# Design review: a nanobody against GrlR

The target was the negative regulator GrlR from Enterobacterales: MKDGIYKMVFENNGQRNGQCDGVISIRKNHLNGGDNVFFYRGIINSEGVSLRVARINPGDTTVMNGIDNVELVLKLNESSFGANFEGHVWSRPDLTVRGSLTFLSDLL

The starting binder was a nanobody (VHH) of 116 residues: QLQLVESGGGLVQAGGSLRLSCTASGSTYRMGWFRQGPGKEREFVAYISYVDGSTYYADSVKGRFTISRDNAKNTLYLQMNSLKSEDTAVYYCAATRGLLSTDFVWGKGTRVTVSS

Structure prediction before any mutation:
Amino acid sequence: MKDGIYKMVFENNGQRNGQCDGVISIRKNHLNGGDNVFFYRGIINSEGVSLRVARINPGDTTVMNGIDNVELVLKLNESSFGANFEGHVWSRPDLTVRGSLTFLSDLL
Amino acid sequence: QLQLVESGGGLVQAGGSLRLSCTASGSTYRMGWFRQGPGKEREFVAYISYVDGSTYYADSVKGRFTISRDNAKNTLYLQMNSLKSEDTAVYYCAATRGLLSTDFVWGKGTRVTVSS
Repeated sequence: MKDGIYKMVFENNGQRNGQCDGVISIRKNHLNGGDNVFFYRGIINSEGVSLRVARINPGDTTVMNGIDNVELVLKLNESSFGANFEGHVWSRPDLTVRGSLTFLSDLL
Repeated sequence: QLQLVESGGGLVQAGGSLRLSCTASGSTYRMGWFRQGPGKEREFVAYISYVDGSTYYADSVKGRFTISRDNAKNTLYLQMNSLKSEDTAVYYCAATRGLLSTDFVWGKGTRVTVSS
């Protein structure tokens, strides 16, 4: 993936609602970012992405049923302006995830 | 070939402590501890994230066990405090060889016996 600032959009698995929008930076295959509920940290290699998702406020777990601090494994399909991704919670393959990364800007 | 070698098991009285070690012979990604008690299936104990070193624990060991990793020594640790008879098991080190892999390579195990 090209270094830059990206809009990350992903959808809940098994739920009809719940699209989460966040902002991430990618620098030298390290992903960092967040949304209003979670922050993200990830590593990218030729296989894909391993992404750590954790709550900003660790005391409140009412927003997502049973998913508070998880690691996702994602495959990327790269494009001119970003990527699409799909994968799952590493320990729970039934909890699937889909989404996209859209390039917004170069890093400083 | 990746090999995992556990050590530090033994006999300990209830309420006591042990520290397990696991040394890997090559590159690893995710690492964790599992255990198999008498007549039971192998169960998850603790895991440490490759991405950021975040730790995860089975409910039965939270607050008593601490997983840690020394990347310079390629060694995973499990500090076990306030041991109970229910913790009696063979403890296995496990690691993945790929970023997305869910397939573990397993160590031979180290036996922990907690006596009352």

Residues are numbered sequentially along each chain, not by an antibody scheme. Every structure and effect described here is a computed prediction, and none has been tested in the laboratory.

The site lay on a group of GrlR strands and adjoining loops. It mixed charged side chains (Arg41, Arg52, Glu47, Glu71) with nonpolar ones (Ile43, Val49, Val73, Trp90). In the starting model, binder Arg30, Tyr47 and Ser49 converged on target Glu71, while binder Asp52 paired with both target arginines. Binder Leu99 and Leu100 covered the stretch around target Val49, and binder Phe104 rested on target Trp90.

## Around target Glu71 and Trp90

The first variant put arginine in place of Tyr47, phenylalanine in place of Tyr56 and lysine in place of Leu100. Its predicted interface was far worse than that of the starting design. The two binder tyrosines had hydrogen-bonded to target Glu71 and Arg52, respectively, and the leucine had lain against target Val49 and Val73. No reliable pose emerged, so the lost hydroxyls and the new positive charges all remained possible causes.

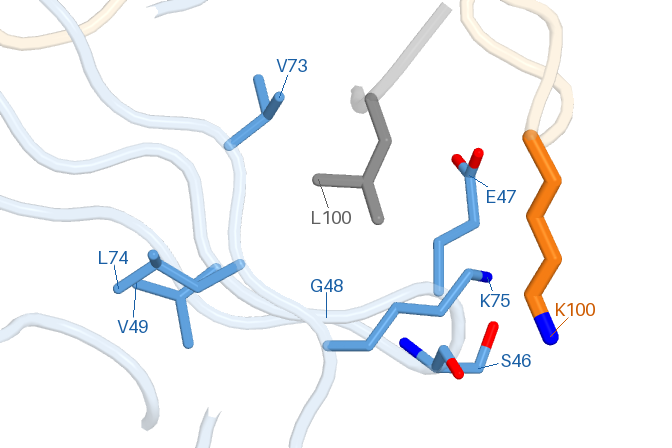
Lysine (orange) in place of binder Leu100 (gray), laid onto the earlier pose, with target residues including Glu47, Val49 and Val73 in blue. Throughout, dashed lines are the polar contacts of just the one model drawn; only those that persist from model to model count as bonds in the text.

Proline in place of Tyr29, tyrosine in place of Arg30 and valine in place of Phe104 were evaluated together and greatly hurt predicted binding. Binder Tyr29 had only grazed the target, but Arg30 had formed a salt bridge with target Glu71 and, like Phe104, had leaned on target Trp90. The variant could not be placed with confidence, perhaps because it gave up both a charge pair and an aromatic contact.

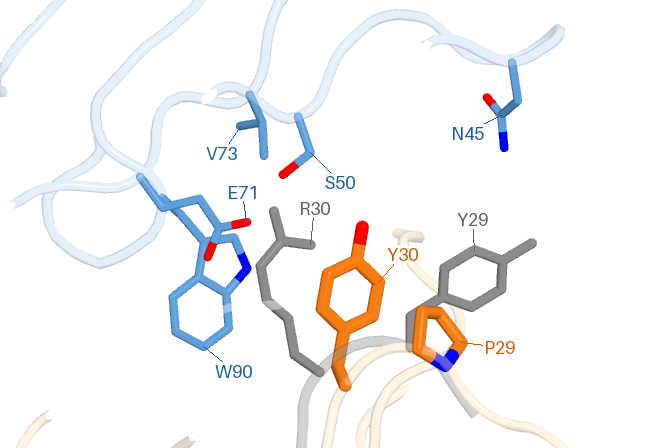
Tyrosine in place of binder Arg30 and proline in place of Tyr29, laid onto the earlier pose near target Asn45, Glu71 and Trp90.

With only tyrosine in place of Phe104, modelled binding was far worse than that of the starting design. The change merely added a hydroxyl to the ring that met target Trp90, yet the binder had no dependable pose. The contacts did not explain so large a loss.

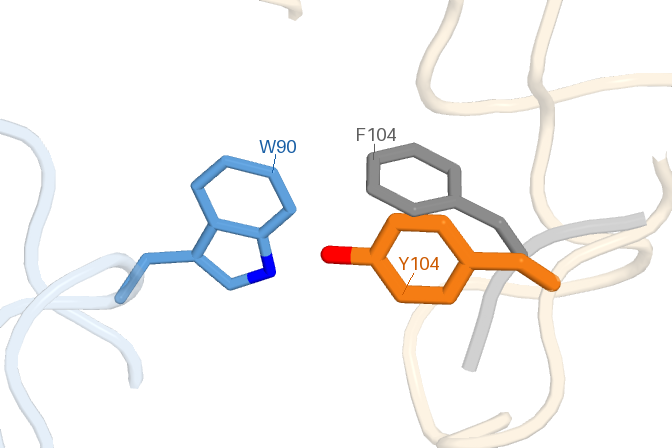
Tyrosine in place of binder Phe104, laid onto the earlier pose beside target Trp90.

The next variant combined glycine in place of Met31, tyrosine in place of Thr55 and tyrosine in place of Phe104. Predicted affinity improved, and this became the best design so far. The binder shifted, and its Tyr104 now nestled against target His88, Trp90 and Pro93, hydrogen-bonding to His88 and the Trp90 backbone. Binder Phe44 reached target Ser91, while the salt bridges from binder Arg30 to target Glu71 and from binder Asp52 to target Arg52 were lost.

Since Tyr104 alone had done badly, it evidently needed one or both accompanying changes. Binder Gly31 only brushed target Trp90, and binder Tyr55 made no lasting contact, so their effect was probably indirect. Removing the methionine may have let the binder settle differently.

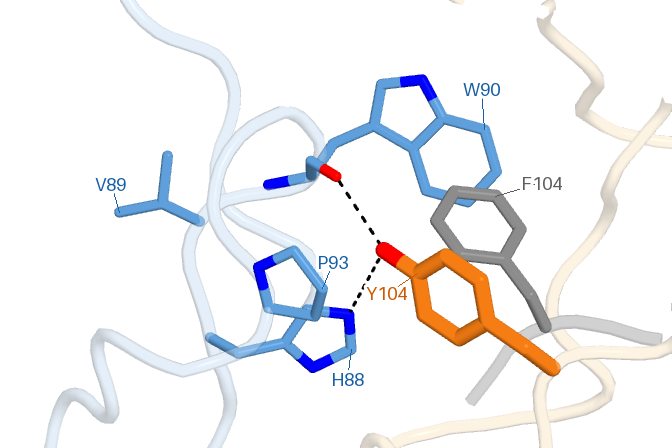
Tyrosine in place of binder Phe104 near target His88, Trp90 and Pro93, with the old binder laid onto the new pose.

From that design came a variant with phenylalanine in place of Arg30, valine in place of Leu99 and tryptophan in place of Tyr104. Its computed interface was far poorer than that of the best design so far. The changes removed the arginine that bonded to target Ser50, shortened the leucine that now lay on target Leu74 and Lys75, and exchanged the tyrosine for a larger ring with no hydroxyl. No convincing pose was found, and no single change could be blamed.

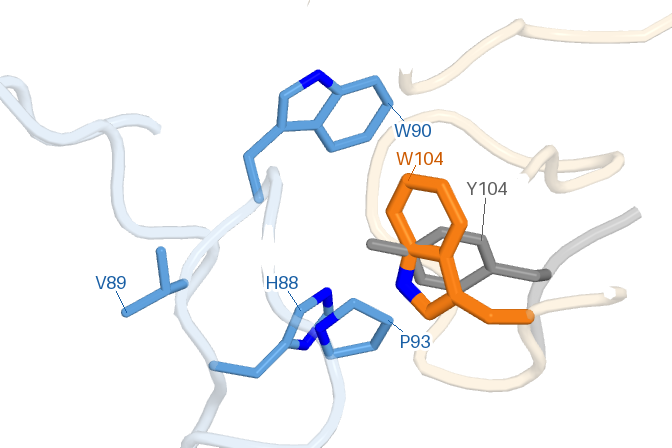
Tryptophan in place of binder Tyr104, with target His88, Trp90 and Pro93.

Aspartate in place of Tyr104, evaluated alone, severely hurt predicted binding. The pose became uncertain. Aspartate can accept hydrogen bonds, but it is short and charged, and presumably could not replace a ring spread across target His88, Trp90 and Pro93.

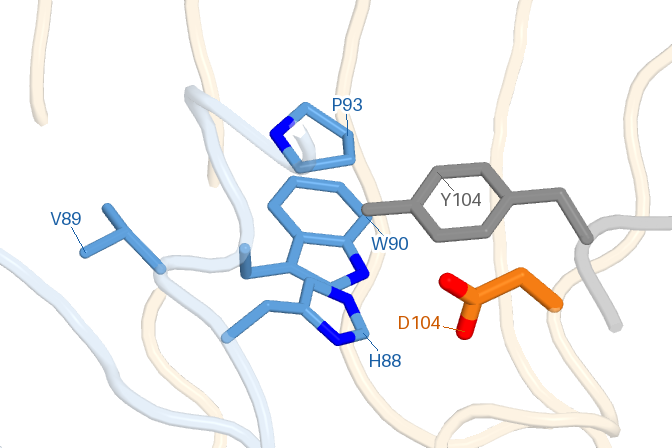
Aspartate in place of binder Tyr104, with target His88, Trp90 and Pro93.

## The strands bearing target Ser50 and Arg52

After valine in place of Tyr47, arginine in place of Ser49 and asparagine in place of Tyr50, expected binding was much weaker than that of the best design so far. All three original binder residues had engaged target Glu71, and Tyr47 had also hydrogen-bonded to target Arg52. An arginine near a glutamate might seem attractive, but this variant had no credible pose. Crowding where the small serine had sat, or the loss of two rings, could have been responsible.

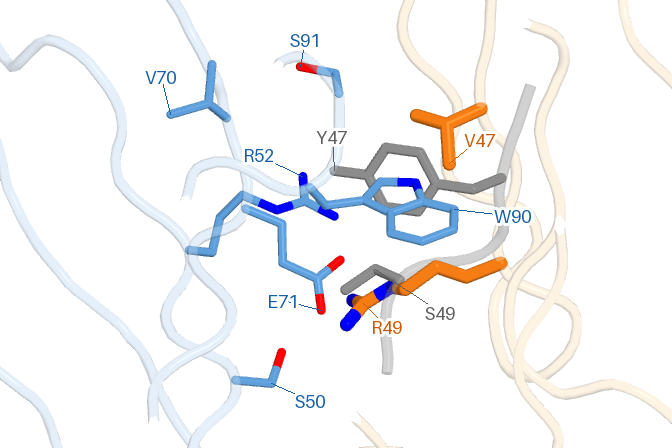
Valine in place of binder Tyr47 and arginine in place of Ser49, near target Arg52, Glu71 and Trp90.

With phenylalanine in place of Val51, predicted affinity fell far below that of the best design so far. The valine had fitted against target Arg41, Gly42, Ser50, Leu51 and Arg52. With the ring there, the binder could not be positioned reliably, which suggested too little room for an aromatic side chain.

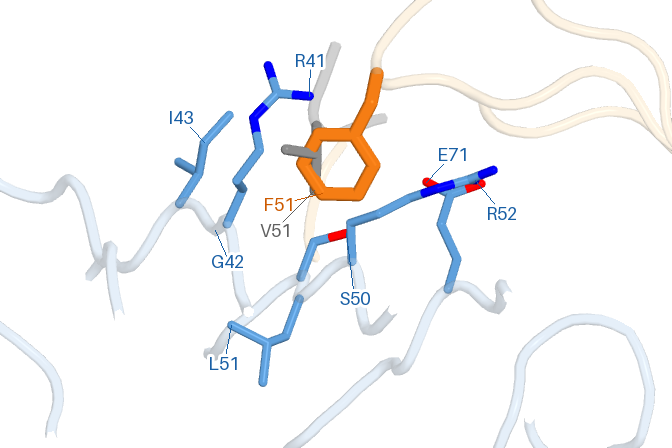
Phenylalanine in place of binder Val51, among target Arg41, Gly42, Ser50 and Arg52.

Histidine in place of Arg30 gave a modelled interface far worse than that of the best design so far. Although the arginine no longer paired with target Glu71, it had still hydrogen-bonded to target Ser50. Histidine is shorter and mostly neutral, so reach or charge may have mattered, but the pose was too doubtful to tell.

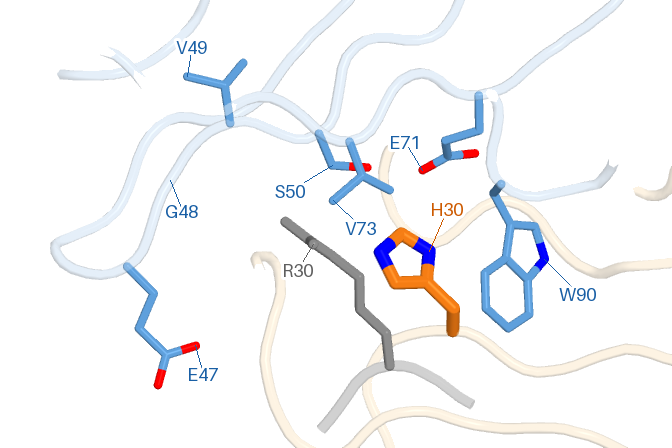
Histidine in place of binder Arg30, near target Ser50, Glu71 and Trp90.

## The target's Glu47 loop and neighbouring strands

Asparagine in place of Tyr29, proline in place of Tyr55 and glutamate in place of Leu100 together greatly helped predicted binding, and all three were carried forward. Binder Asn29 and Pro55 made no steady contact with the target. Leu100 had made none in the shifted pose either, and Glu100 only skimmed target Gly48 and Lys75. The clearer gains lay elsewhere, with binder Phe34 meeting target Ser91 and binder Leu99 meeting target Asn45. The changes may have adjusted the binder's loops, but the contacts did not account for the size of the improvement.

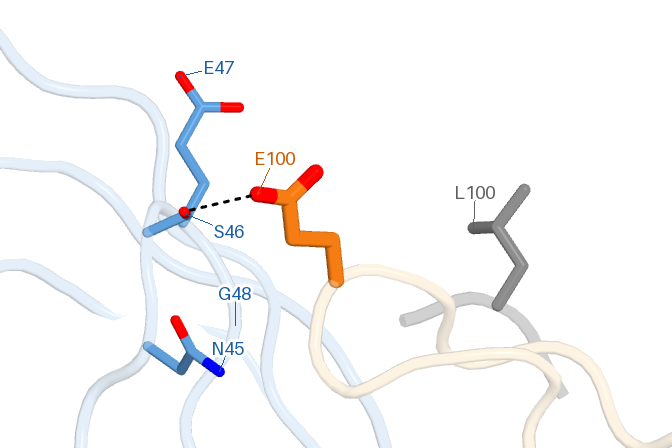
Glutamate in place of binder Leu100 near target Asn45, Ser46, Glu47 and Gly48, with the old binder laid onto the new pose.

After glutamate in place of Tyr50, tyrosine in place of Val51 and leucine in place of Thr102, computed binding was far worse than that of the best design so far. Binder Glu50 hardly reached target Ile43 and Ser50, where the ring had rested. Binder Tyr51 met only target Ile43 and Arg52, and both positions lost their backbone hydrogen bonds to target Glu71. Binder Leu102 kept contact with target Val73, but binder Arg30 lost its hydrogen bonds to target Val49 and Ser50, and binder Asp52 its salt bridge to target Arg41. The centre of the interface appeared to have loosened.

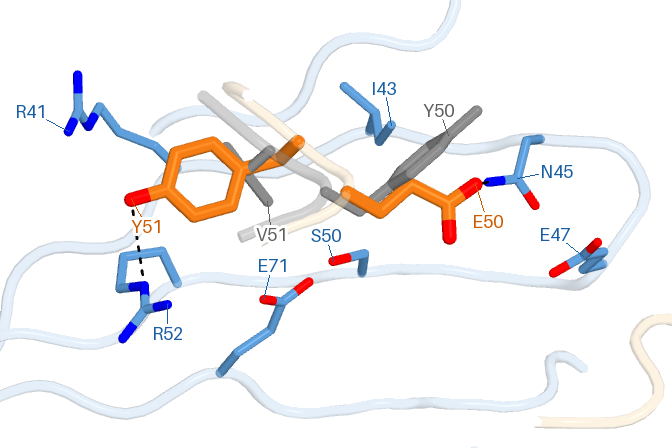
Tyrosine in place of binder Val51 and glutamate in place of Tyr50, with target Ile43, Ser50, Arg52 and Glu71.

Histidine in place of Glu100 diminished predicted affinity relative to the best design so far. Like the glutamate, it made only glancing contacts. Binder Tyr50 took over from Leu99 against target Asn45, and binder Val51 lost its backbone bond to target Glu71. A weak attraction to target Lys75 might have favored glutamate, though no salt bridge was seen.

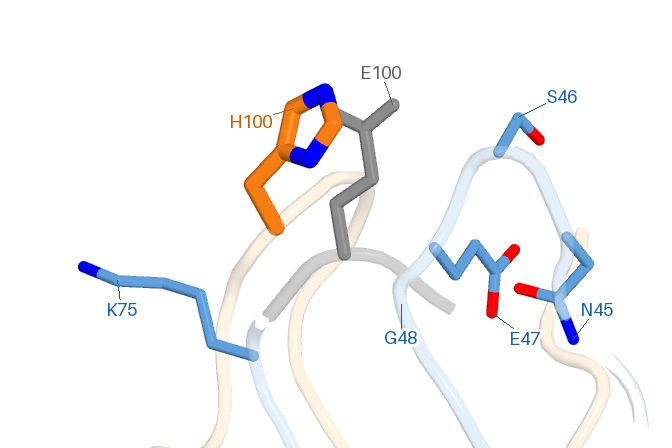
Histidine in place of binder Glu100, near target Ser46, Glu47 and Lys75.

## Between target Arg41 and Glu71

With glutamate in place of Val51, the predicted interface was about equal to that of the best design so far, and valine was kept. The glutamate formed salt bridges with target Arg41 and Arg52 and preserved the backbone bond to target Glu71. However, it gave up the close fit against target Gly42, Ser50 and Leu51, and binder Arg30 lost its bond to target Ser50. Charge pairing seemed roughly to repay those losses.

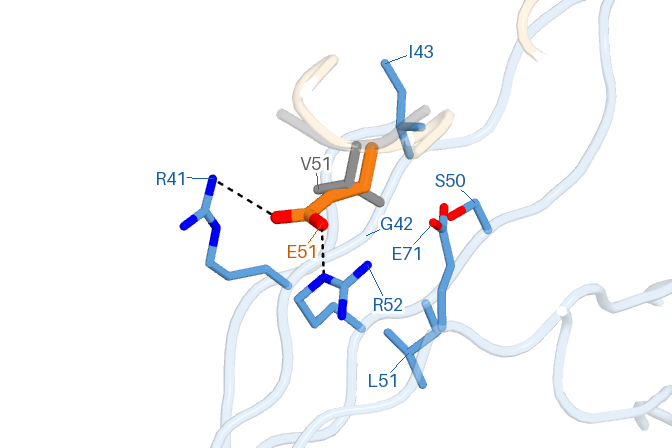
Glutamate in place of binder Val51, with target Arg41, Arg52 and Glu71.

Valine in place of Tyr47, alanine in place of Val51 and phenylalanine in place of Thr96 were evaluated as a set and badly hurt modelled binding. The first two changes trimmed side chains that had covered target Trp90 and the strands near target Glu71. The third added bulk where threonine had just reached target Val73. No trustworthy pose resulted, and the effects could not be separated.

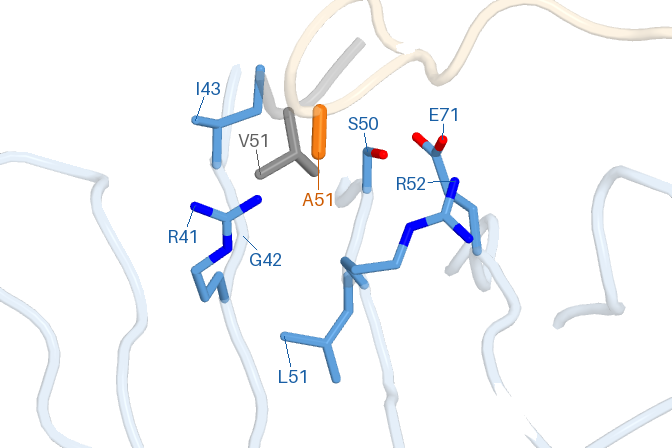
Alanine in place of binder Val51, among target Arg41, Ser50, Arg52 and Glu71.

After isoleucine in place of Tyr47, lysine in place of Ser49 and glutamate in place of Tyr50, predicted binding was far below that of the best design so far. The changes removed the hydroxyls of binder Tyr47 and Ser49, both bonded to target Glu71, and left the pose unresolved. As with arginine earlier, a long positive side chain at binder position 49 did not appear to compensate for dismantling this cluster.

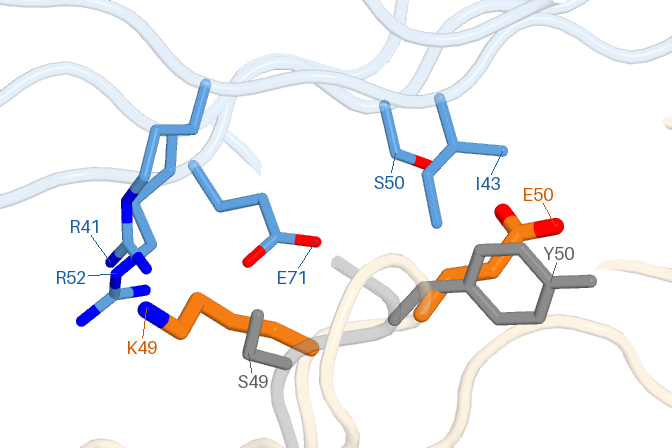
Glutamate in place of binder Tyr50 and lysine in place of Ser49, laid onto the earlier pose near target Ile43, Arg52 and Glu71.

## The target loop from His88 to Pro93

Aspartate in place of Tyr104 was tried again, now in the design carrying Asn29, Pro55 and Glu100, and expected affinity dropped sharply. The tyrosine had kept its hydrogen bonds and ring contacts along this loop, and without it there was again no secure pose. The gains elsewhere had apparently not made it dispensable.

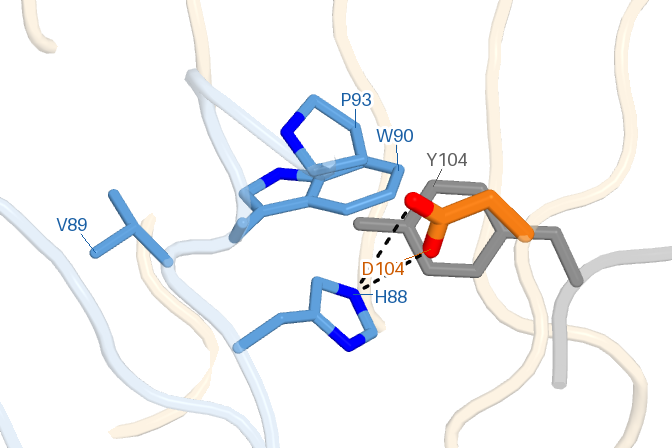
Aspartate in place of binder Tyr104, beside target His88, Val89, Trp90 and Pro93.

Aspartate in place of Gly31 gave a better predicted interface than the best design so far and was kept. Like the glycine, it only brushed target Trp90. Binder Tyr50 lost its contact with target Ser50, and binder Glu100 came close to the like-charged target Glu47, so the contacts offered no explanation for the gain.

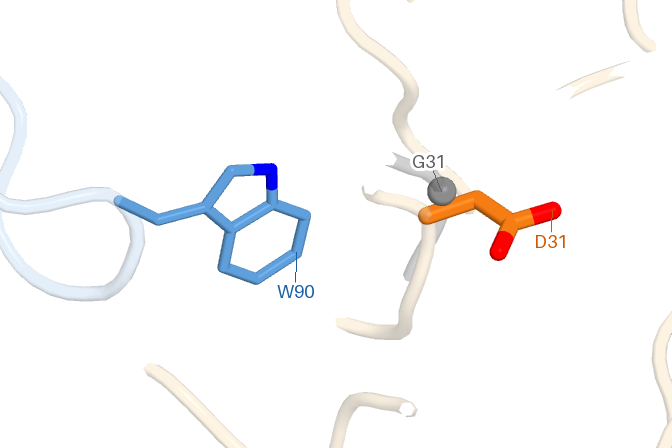
Aspartate in place of binder Gly31, beside target Trp90.

## The interface as a whole

That variant was the best overall, with a confidently modelled interface and predicted binding far better than at the start. It carried Asn29, Asp31, Pro55, Glu100 and Tyr104.

Its sequence was: QLQLVESGGGLVQAGGSLRLSCTASGSTNRDGWFRQGPGKEREFVAYISYVDGSPYYADSVKGRFTISRDNAKNTLYLQMNSLKSEDTAVYYCAATRGLESTDYVWGKGTRVTVSS

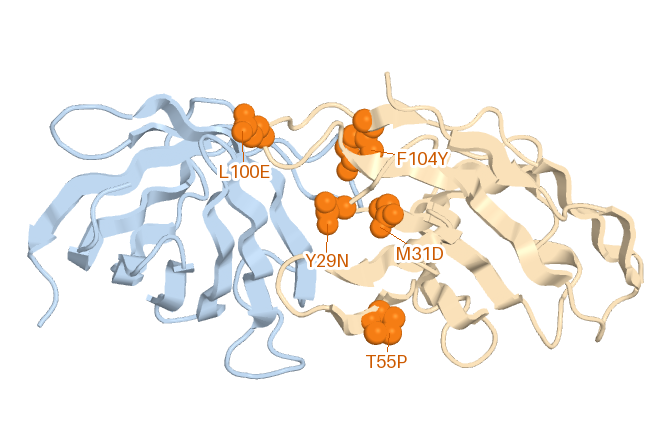
The final complex, with the target in pale blue, the binder in pale orange and the side chains that differ from the start as orange spheres.

The predictions favored aromatic cover for target Trp90, supplied by binder Phe34, Phe44, Tyr47 and Tyr104. Tyrosine at position 104 offered both a ring and hydrogen bonds to the target's His88 loop, but did so only in the shifted pose that arrived with changes at binder positions 31 and 55. On the strands, the predictions favored a long arginine at binder position 30 reaching target Val49 and Ser50, and a small Ser49 flanked by Tyr47 and Tyr50 around target Glu71. Next to target Arg41, they favored an acidic binder Asp52 and either compact valine or charge-matched glutamate at position 51. At the margins, aspartate outperformed glycine at binder position 31 and glutamate outperformed histidine at 100, for unclear reasons.

The predictions argued against an aromatic ring at binder position 51, histidine at 30 and aspartate at 104. Every variant that replaced binder Tyr47, Ser49 or Tyr50 also fared far worse, although none of those residues was changed on its own.